# Designing a minibinder for a Pseudomonas SmpA/OmlA lipoprotein

The target is a lipoprotein SmpA/OmlA domain-containing protein from Pseudomonas.

Target sequence: MKRLSLVLMLAVLSGCSSTPPSPPADPSQFGGRTQEQLRQSFGTPQHVSQLDSLVVYEYRNLRAPGSPSNVYSFLLENERVIESTPGTLQLYREDGITKVKAERL

Starting binder: PPSIRVVVIVRDRRARNRRRARRIARRYGRLIIRLIRVLIRQARERGGAERIRIEVEFEGLDYDEEEFRRRLEEAKEEALA

Computed backbone of the complex, before any changes:
């Protein structure tokens, strides 16, 4: 019992840091997912814009399969993804006008 | 009275053939239509939705402008219904 317990402790310490992550998720398949599910899958977005009940999560280190861009944006309504696209997407109000800017890099 | 003017600037410097440019334009078109529906719905809740001016500008994309305008008008009517 004691010898087995000592060996288990050494094995656990040796293996904890070498477990590879799951295969990269395809961001285009995240329609309907929540804000929290995005964070769990892709981490903290590099840019967040909000206009009323709309939120944009912009990831500047996220490449969708087959995309030449390493930027990906999610459009959320009520904390759920309703659309997404490669490239930037920004929502803002300027001089009382709602503006949308989208650019594929 | 509140007004909504949506100015969309879509730039894609990597679209090198018409088939890719059309696919990109369709994807952005769907996103913009959905965004506009949400903005119109929000304006209805605050009043003044009938005064909404929607301006859309695409740059560097090969798209069917007539089809996009038709879909935009349908989305506007549906959101105001």
């Amino acid at each position: 019992m004691k010898r087995l317990s000592l060996v288990l402790m050494l094995a656990v310490l040796s293996g904890c840091s070498s477990t590879p992550p799951s295969p990269p998720a395809d961001p285009s398949q995240f329609g309907g997912r929540t804000q929290e599910q995005l964070r769990q899958s892709f981490g903290t977005p590099q840019h967040v814009s909000q206009l009323d009940s709309l939120v944009v999560y912009e990831y500047r280190n996220l490449r969708a399969p087959g995309s030449p861009s390493n930027v990906y944006s999610f459009l959320l309504e009520n904390e759920r993804v309703i659309e997404s696209t490669p490239g930037t997407l920004q929502l803002y109000r300027e001089d009382g006008i709602t503006k949308v800017k989208a650019e594929r890099l | 009275p509140p007004s909504i003017r949506v100015v969309v600037i879509v730039r894609d410097r990597r679209a090198r053939n018409r088939r890719r440019a059309r696919r990109i334009a369709r994807r952005y078109g769907r996103l913009i239509i959905r965004l506009i529906r949400v903005l119109i719905r929000q304006a209805r809740e605050r009043g003044g939705a009938e005064r909404i001016r929607i301006e859309v500008e695409f740059e560097g994309l090969d798209y069917d402008e007539e089809e996009f305008r038709r879909r935009l008008e349908e989305a506007k009517e549906e959101a105001l219904a």

All structures and binding effects described here are computed predictions, not measurements.

## Mutant 1

The binder's first strand takes R to K at position 5, V to L at 7 and R to D at 11. R5 touches target I97, V7 pairs with target V100's backbone, and R11 contacts target E103 and R104. Would this mutant bind better or worse than its parent, the starting binder?

Prediction: Worse, so the parent stays. No reliable binding arrangement emerges. Leucine and aspartate may suit the strand less well, though neither is tested alone.

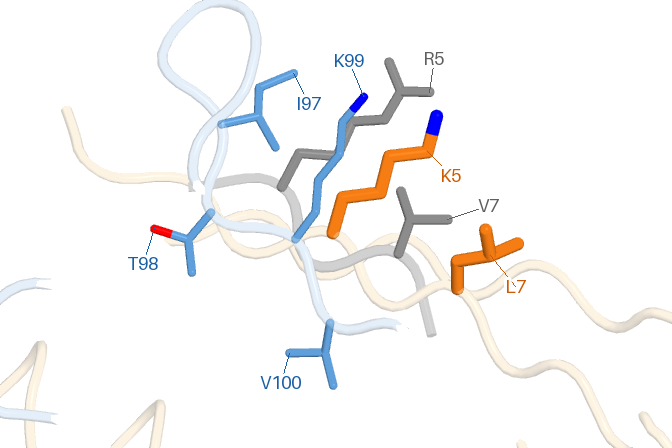
R to K at 5 and V to L at 7 beside target I97, T98, K99 and V100, with old side chains gray, new ones orange and target residues blue. Throughout, dashed lines are the polar contacts of just the one model drawn; the text follows the consensus of the predictions, so the two can differ.

## Mutant 2

The substitutions are R to E at position 5, I to E at 9 and V to A at 38. R5 touches target I97, I9 pairs with target A102's backbone, and V38, in the first helix, meets target I82. Is the combination neutral for binding?

Prediction: No, it is beneficial, and becomes the parent. The binder shifts, pairing its R53 and E55 with the backbone of target T98 and V100. E5 and E9 make no lasting contact, and A38 grazes target L54 and E77. The gain may reflect the new pairing.

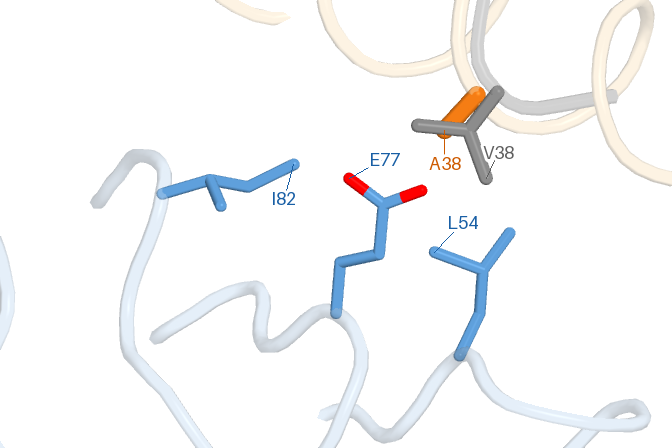
V to A at 38, with target L54, E77 and I82.

## Mutant 3

R to G at position 14 replaces a binder loop residue with no stable target contact. Does the mutant gain or lose affinity?

Prediction: It gains affinity and is carried forward. G14 brushes target R104, and the binder shifts again: its R53 and E55 let go, while its E5 and V6 engage target T98. Glycine's flexibility may help the first strand settle against the target.

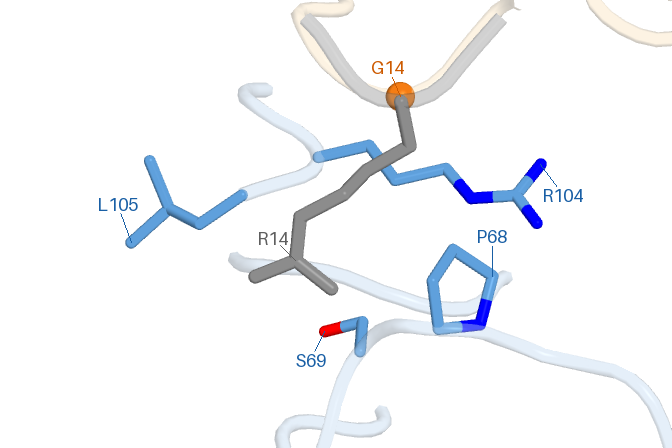
R to G at 14, with target P68, S69, R104 and L105.

## Mutant 4

The helix takes R to M at position 34 and R to H at 46. R34 forms a salt bridge with target E83 and hydrogen-bonds to target I82's backbone. R46 bridges to target D52, near the like-charged target R93. Do these substitutions reduce affinity?

Prediction: Yes, greatly, and the parent stays. M34 only skims target I82, and H46 holds no contact. Losing two salt bridges probably explains the drop, though their shares cannot be separated.

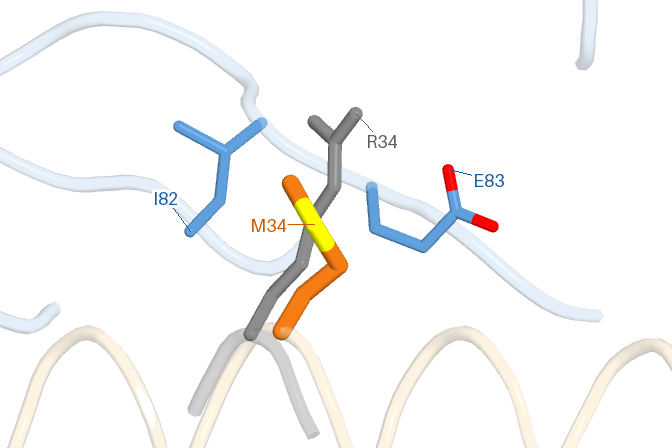
R to M at 34, with target I82 and E83.

## Mutant 5

I to L at position 4 alters a first-strand residue with no persistent target contact. Would this mutant bind better or worse than the parent?

Prediction: Far better, making it the new parent. L4 lightly touches target T98, and binder R30 now rests against target E83. These modest contacts hardly explain so large a gain, though leucine's different branching may improve how the binder sits.

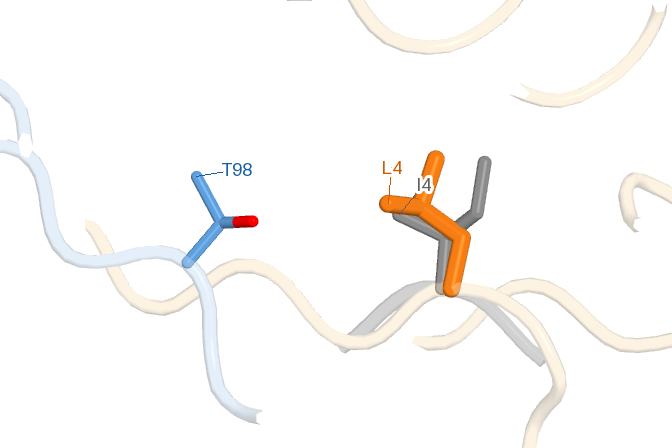
I to L at 4, with target T98.

## Mutant 6

This mutant combines E to L at position 5 with A to V at 38. E5 touches target I97 and pairs with target T98's backbone, while A38 meets target L54. Is the change neutral for binding?

Prediction: No, it is detrimental, and is dropped. L5 keeps the same contacts and V38 adds target E77, but binder R46 loses its salt bridge to target D52. That loss may contribute.

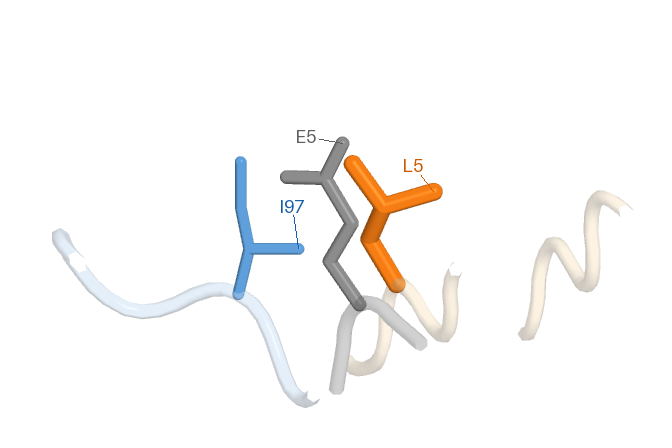
E to L at 5, with target I97.

## Mutant 7

The substitutions are L to P at position 4 and R to E at 13. L4 grazes target T98, while loop residue R13 forms a salt bridge with target E103 and a backbone hydrogen bond with target R104. Is affinity gained or lost?

Prediction: Much is lost, so the parent stays. Neither new residue holds a contact, and the binder slips back to pairing through its R53 and E55. Proline may disrupt the strand, and target E103 may repel the glutamate.

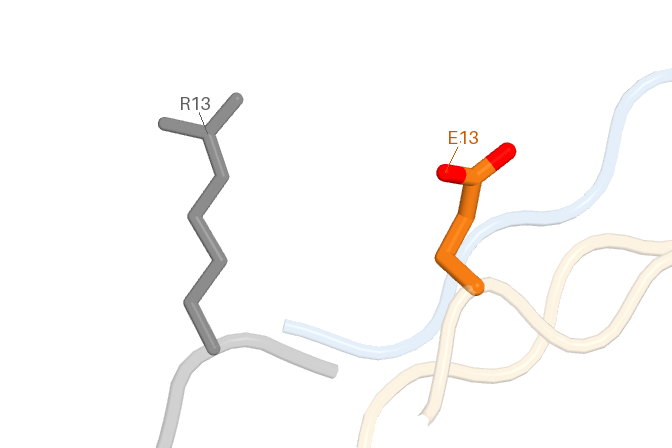
R to E at 13, with the parent overlaid on the mutant's pose and no target residue near enough to draw.

## Mutant 8

Here the binder takes V to I at position 6 and R to E at 20. V6 lies against target T98, while helix residue R20 has no steady partner. Does this pair reduce affinity?

Prediction: No, it raises it, and both are kept. I6 touches target T98 only lightly, and E20 brushes target R104. Binder Q42 gains a hydrogen bond to target S53, while binder R13 loses its bond to target R104. A negative charge plausibly suits that arginine's surroundings, but the pair is not separated.

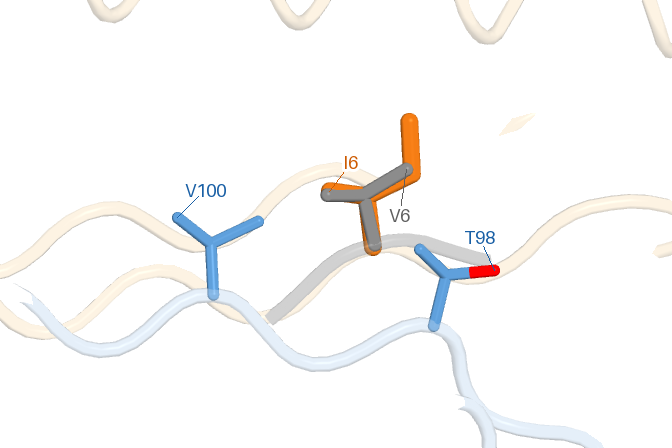
V to I at 6, with target T98 and V100.

## Mutant 9

E to R at position 45 reverses the charge of a binder helix residue with no lasting target contact. Would the mutant bind better or worse?

Prediction: About the same, so the parent stays. R45 just reaches target S53, probably too marginal a contact to matter.

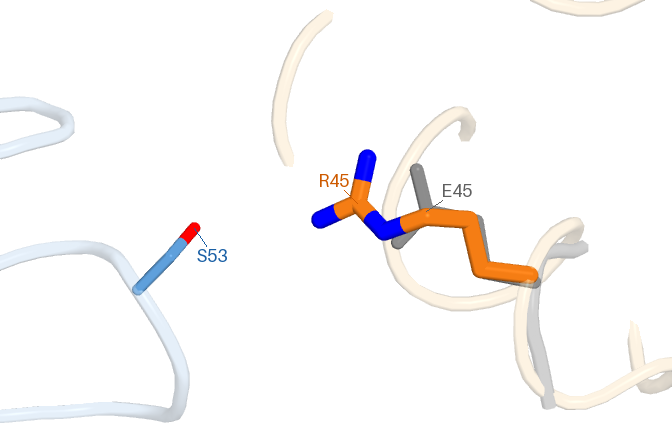
E to R at 45, with target S53.

## Mutant 10

R to Q at position 11 changes a strand residue that touches target E103 and forms backbone hydrogen bonds with target A102 and R104. Is it neutral for binding?

Prediction: Yes, and the parent is retained. Q11 keeps all these contacts, suggesting that the backbone matters more here than the positive charge.

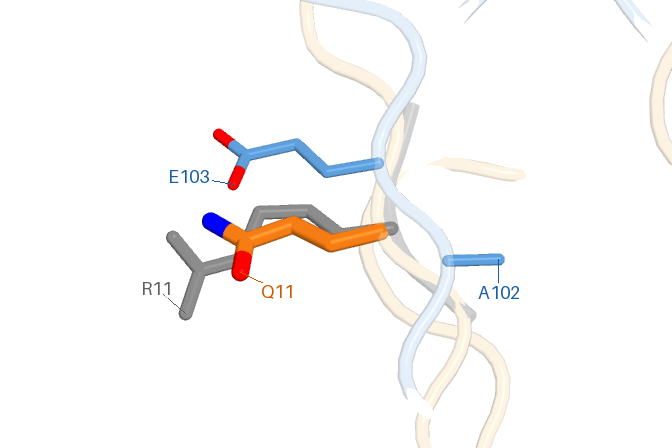
R to Q at 11, with target A102 and E103.

## Mutant 11

The substitutions are V to Y at position 8, D to A at 12 and A to E at 38. V8 sits against target V100, D12 forms a salt bridge with target R104, and A38 touches target L54. Does the mutant gain or lose affinity?

Prediction: It loses a great deal and is discarded. The complex is too uncertain to assign contacts. Crowding by tyrosine, the missing salt bridge and a charge beside a hydrophobic leucine are all possible causes.

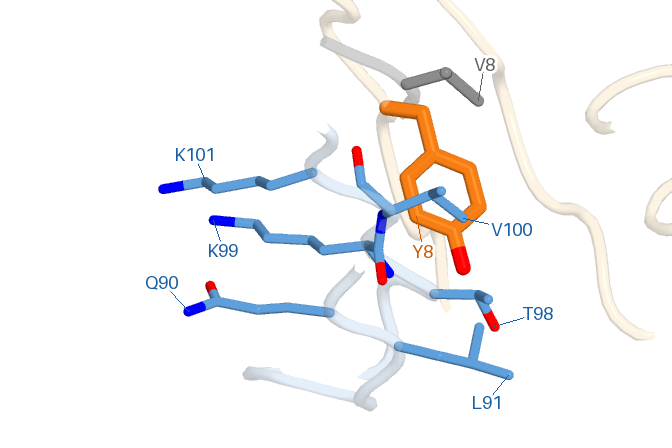
V to Y at 8, overlaid on the parent's pose, with target Q90, L91, T98, K99, V100 and K101.

## Mutant 12

R to E at position 51 affects a residue in the binder's second strand that has no regular target contact. Does it reduce affinity?

Prediction: No, it leaves it about as is, and the parent stays. E51 finds no partner either, which likely explains why either charge is tolerated.

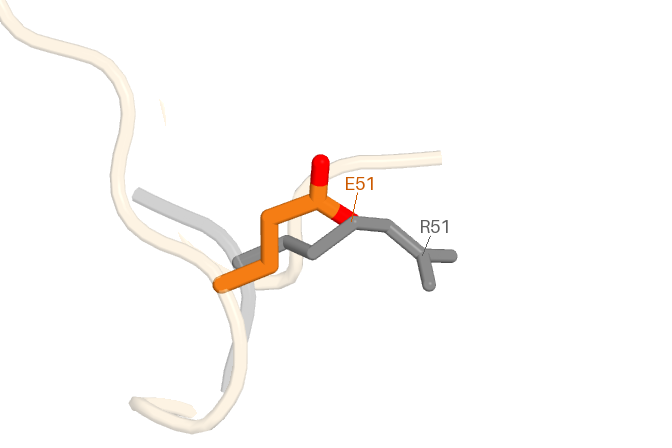
R to E at 51, with no target residue close enough to show.

## Mutant 13

The helix takes I to P at position 24 and L to F at 39. I24 leans on target R104, and L39 on target L54 and T98. Would the mutant bind better or worse?

Prediction: Worse, so neither is kept. P24 still meets target R104 and F39 adds target L51 and V100, but binder Q42 loses its hydrogen bond to target S53. Proline may distort the helix, or the larger ring may displace it.

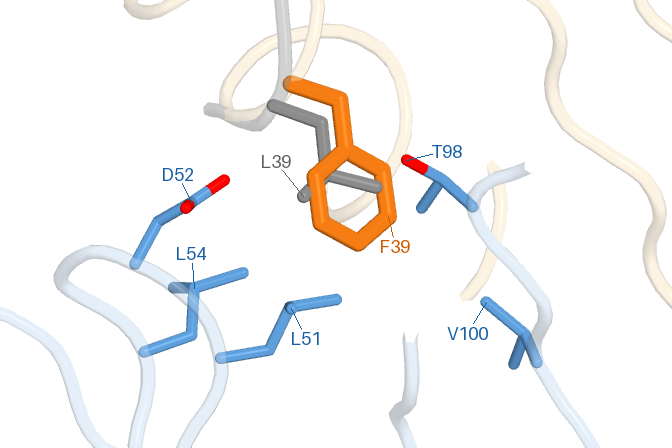
L to F at 39, with target L51, D52, L54, T98 and V100.

## Mutant 14

This mutant carries I to T at position 6, Y to N at 28 and R to Y at 30. I6 skims target T98, Y28 covers target T85 and A102, and R30 forms a salt bridge with target E83. Is the set neutral for binding?

Prediction: No, it is strongly detrimental, and the parent stays. The binder cannot be placed with confidence. Removing aromatic packing and a salt bridge together may be responsible.

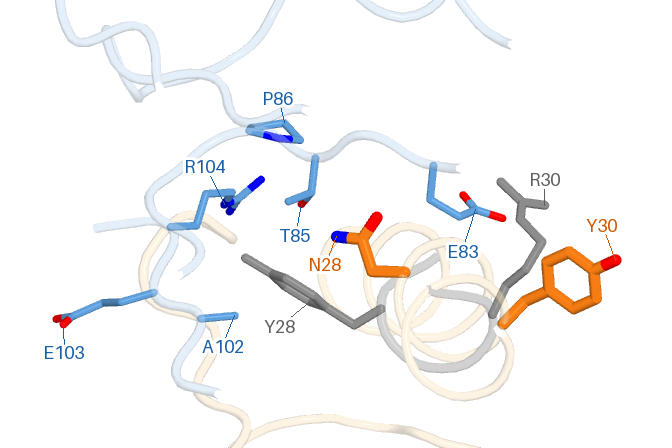
Y to N at 28 and R to Y at 30, overlaid on the parent's pose, with target E83, T85, P86, A102, E103 and R104.

## Mutant 15

The substitutions are E to Q at position 5, R to W at 13 and L to I at 35. E5 contacts target I97 and T98, R13 bridges to target E103, and helix residue L35 touches target L75 and V100. Is affinity gained or lost?

Prediction: It is gained, and the mutant becomes the parent. Q5 keeps the same contacts, while W13 gives up the salt bridge and grazes target R104. I35 additionally reaches target L54, L89 and L91, and binder L31 meets target L75. Fuller hydrophobic packing may outweigh contacts lost around target E103 and R104, though no substitution is isolated.

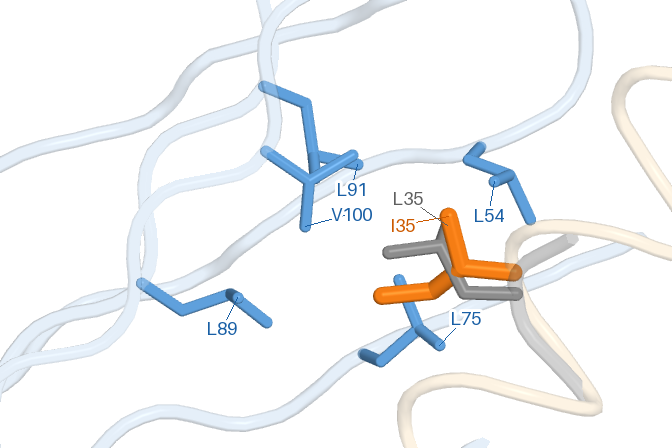
L to I at 35, with target L54, L75, L89, L91 and V100.

## Mutant 16

A to V at position 38 enlarges a binder side chain resting on target L54. Does it reduce affinity?

Prediction: No, affinity is about unchanged, and the parent stays. V38 adds target E77 and binder R27 hydrogen-bonds to target T85, but binder L31, I35 and L39 lose some hydrophobic packing. The effects may cancel.

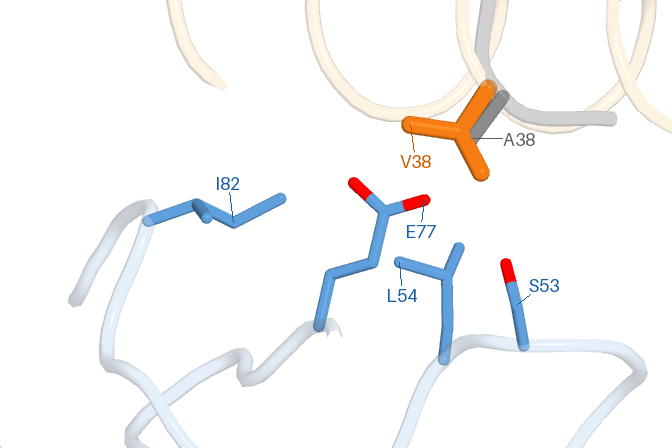
A to V at 38, with target S53, L54, E77 and I82.

## What does this target want from a binder?

Mutant 15 is the best design, predicted to bind far better than the start. It builds on mutants 2, 3, 5 and 8.

Final binder: PPSLQIVVEVRDWGARNRREARRIARRYGRLIIRIIRALIRQARERGGAERIRIEVEFEGLDYDEEEFRRRLEEAKEEALA

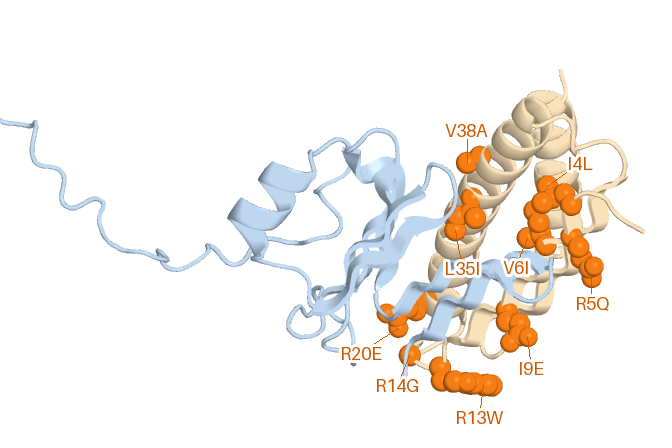
The final complex, with the target pale blue, the binder pale orange and side chains that differ from the start as orange spheres.

The predictions favor a binder strand whose positions 5, 7, 9 and 11 pair with the backbone of target T98, V100, A102 and R104. Glutamine is accepted at 5 and 11. Alongside, binder V8 meets target V100 and acidic D12 bridges to target R104. Leucine at 4 and glycine at 14 each help despite little direct contact.

They also favor a hydrophobic helix face, with binder L31, I35 and L39 covering target L51, L54, L75, L89, L91 and V100. Aromatic Y28 of the binder rests on target A102, and alanine or valine fits at 38. At the rim, binder arginines 30 and 34 pair with target E83, and arginine 46 with target D52.

The changes to avoid are less certain, because each appears only in combination. The predictions disfavor proline at binder positions 4 or 24, large rings at 8 or 39, a charge at 38, and removal of D12, Y28 or the rim arginines.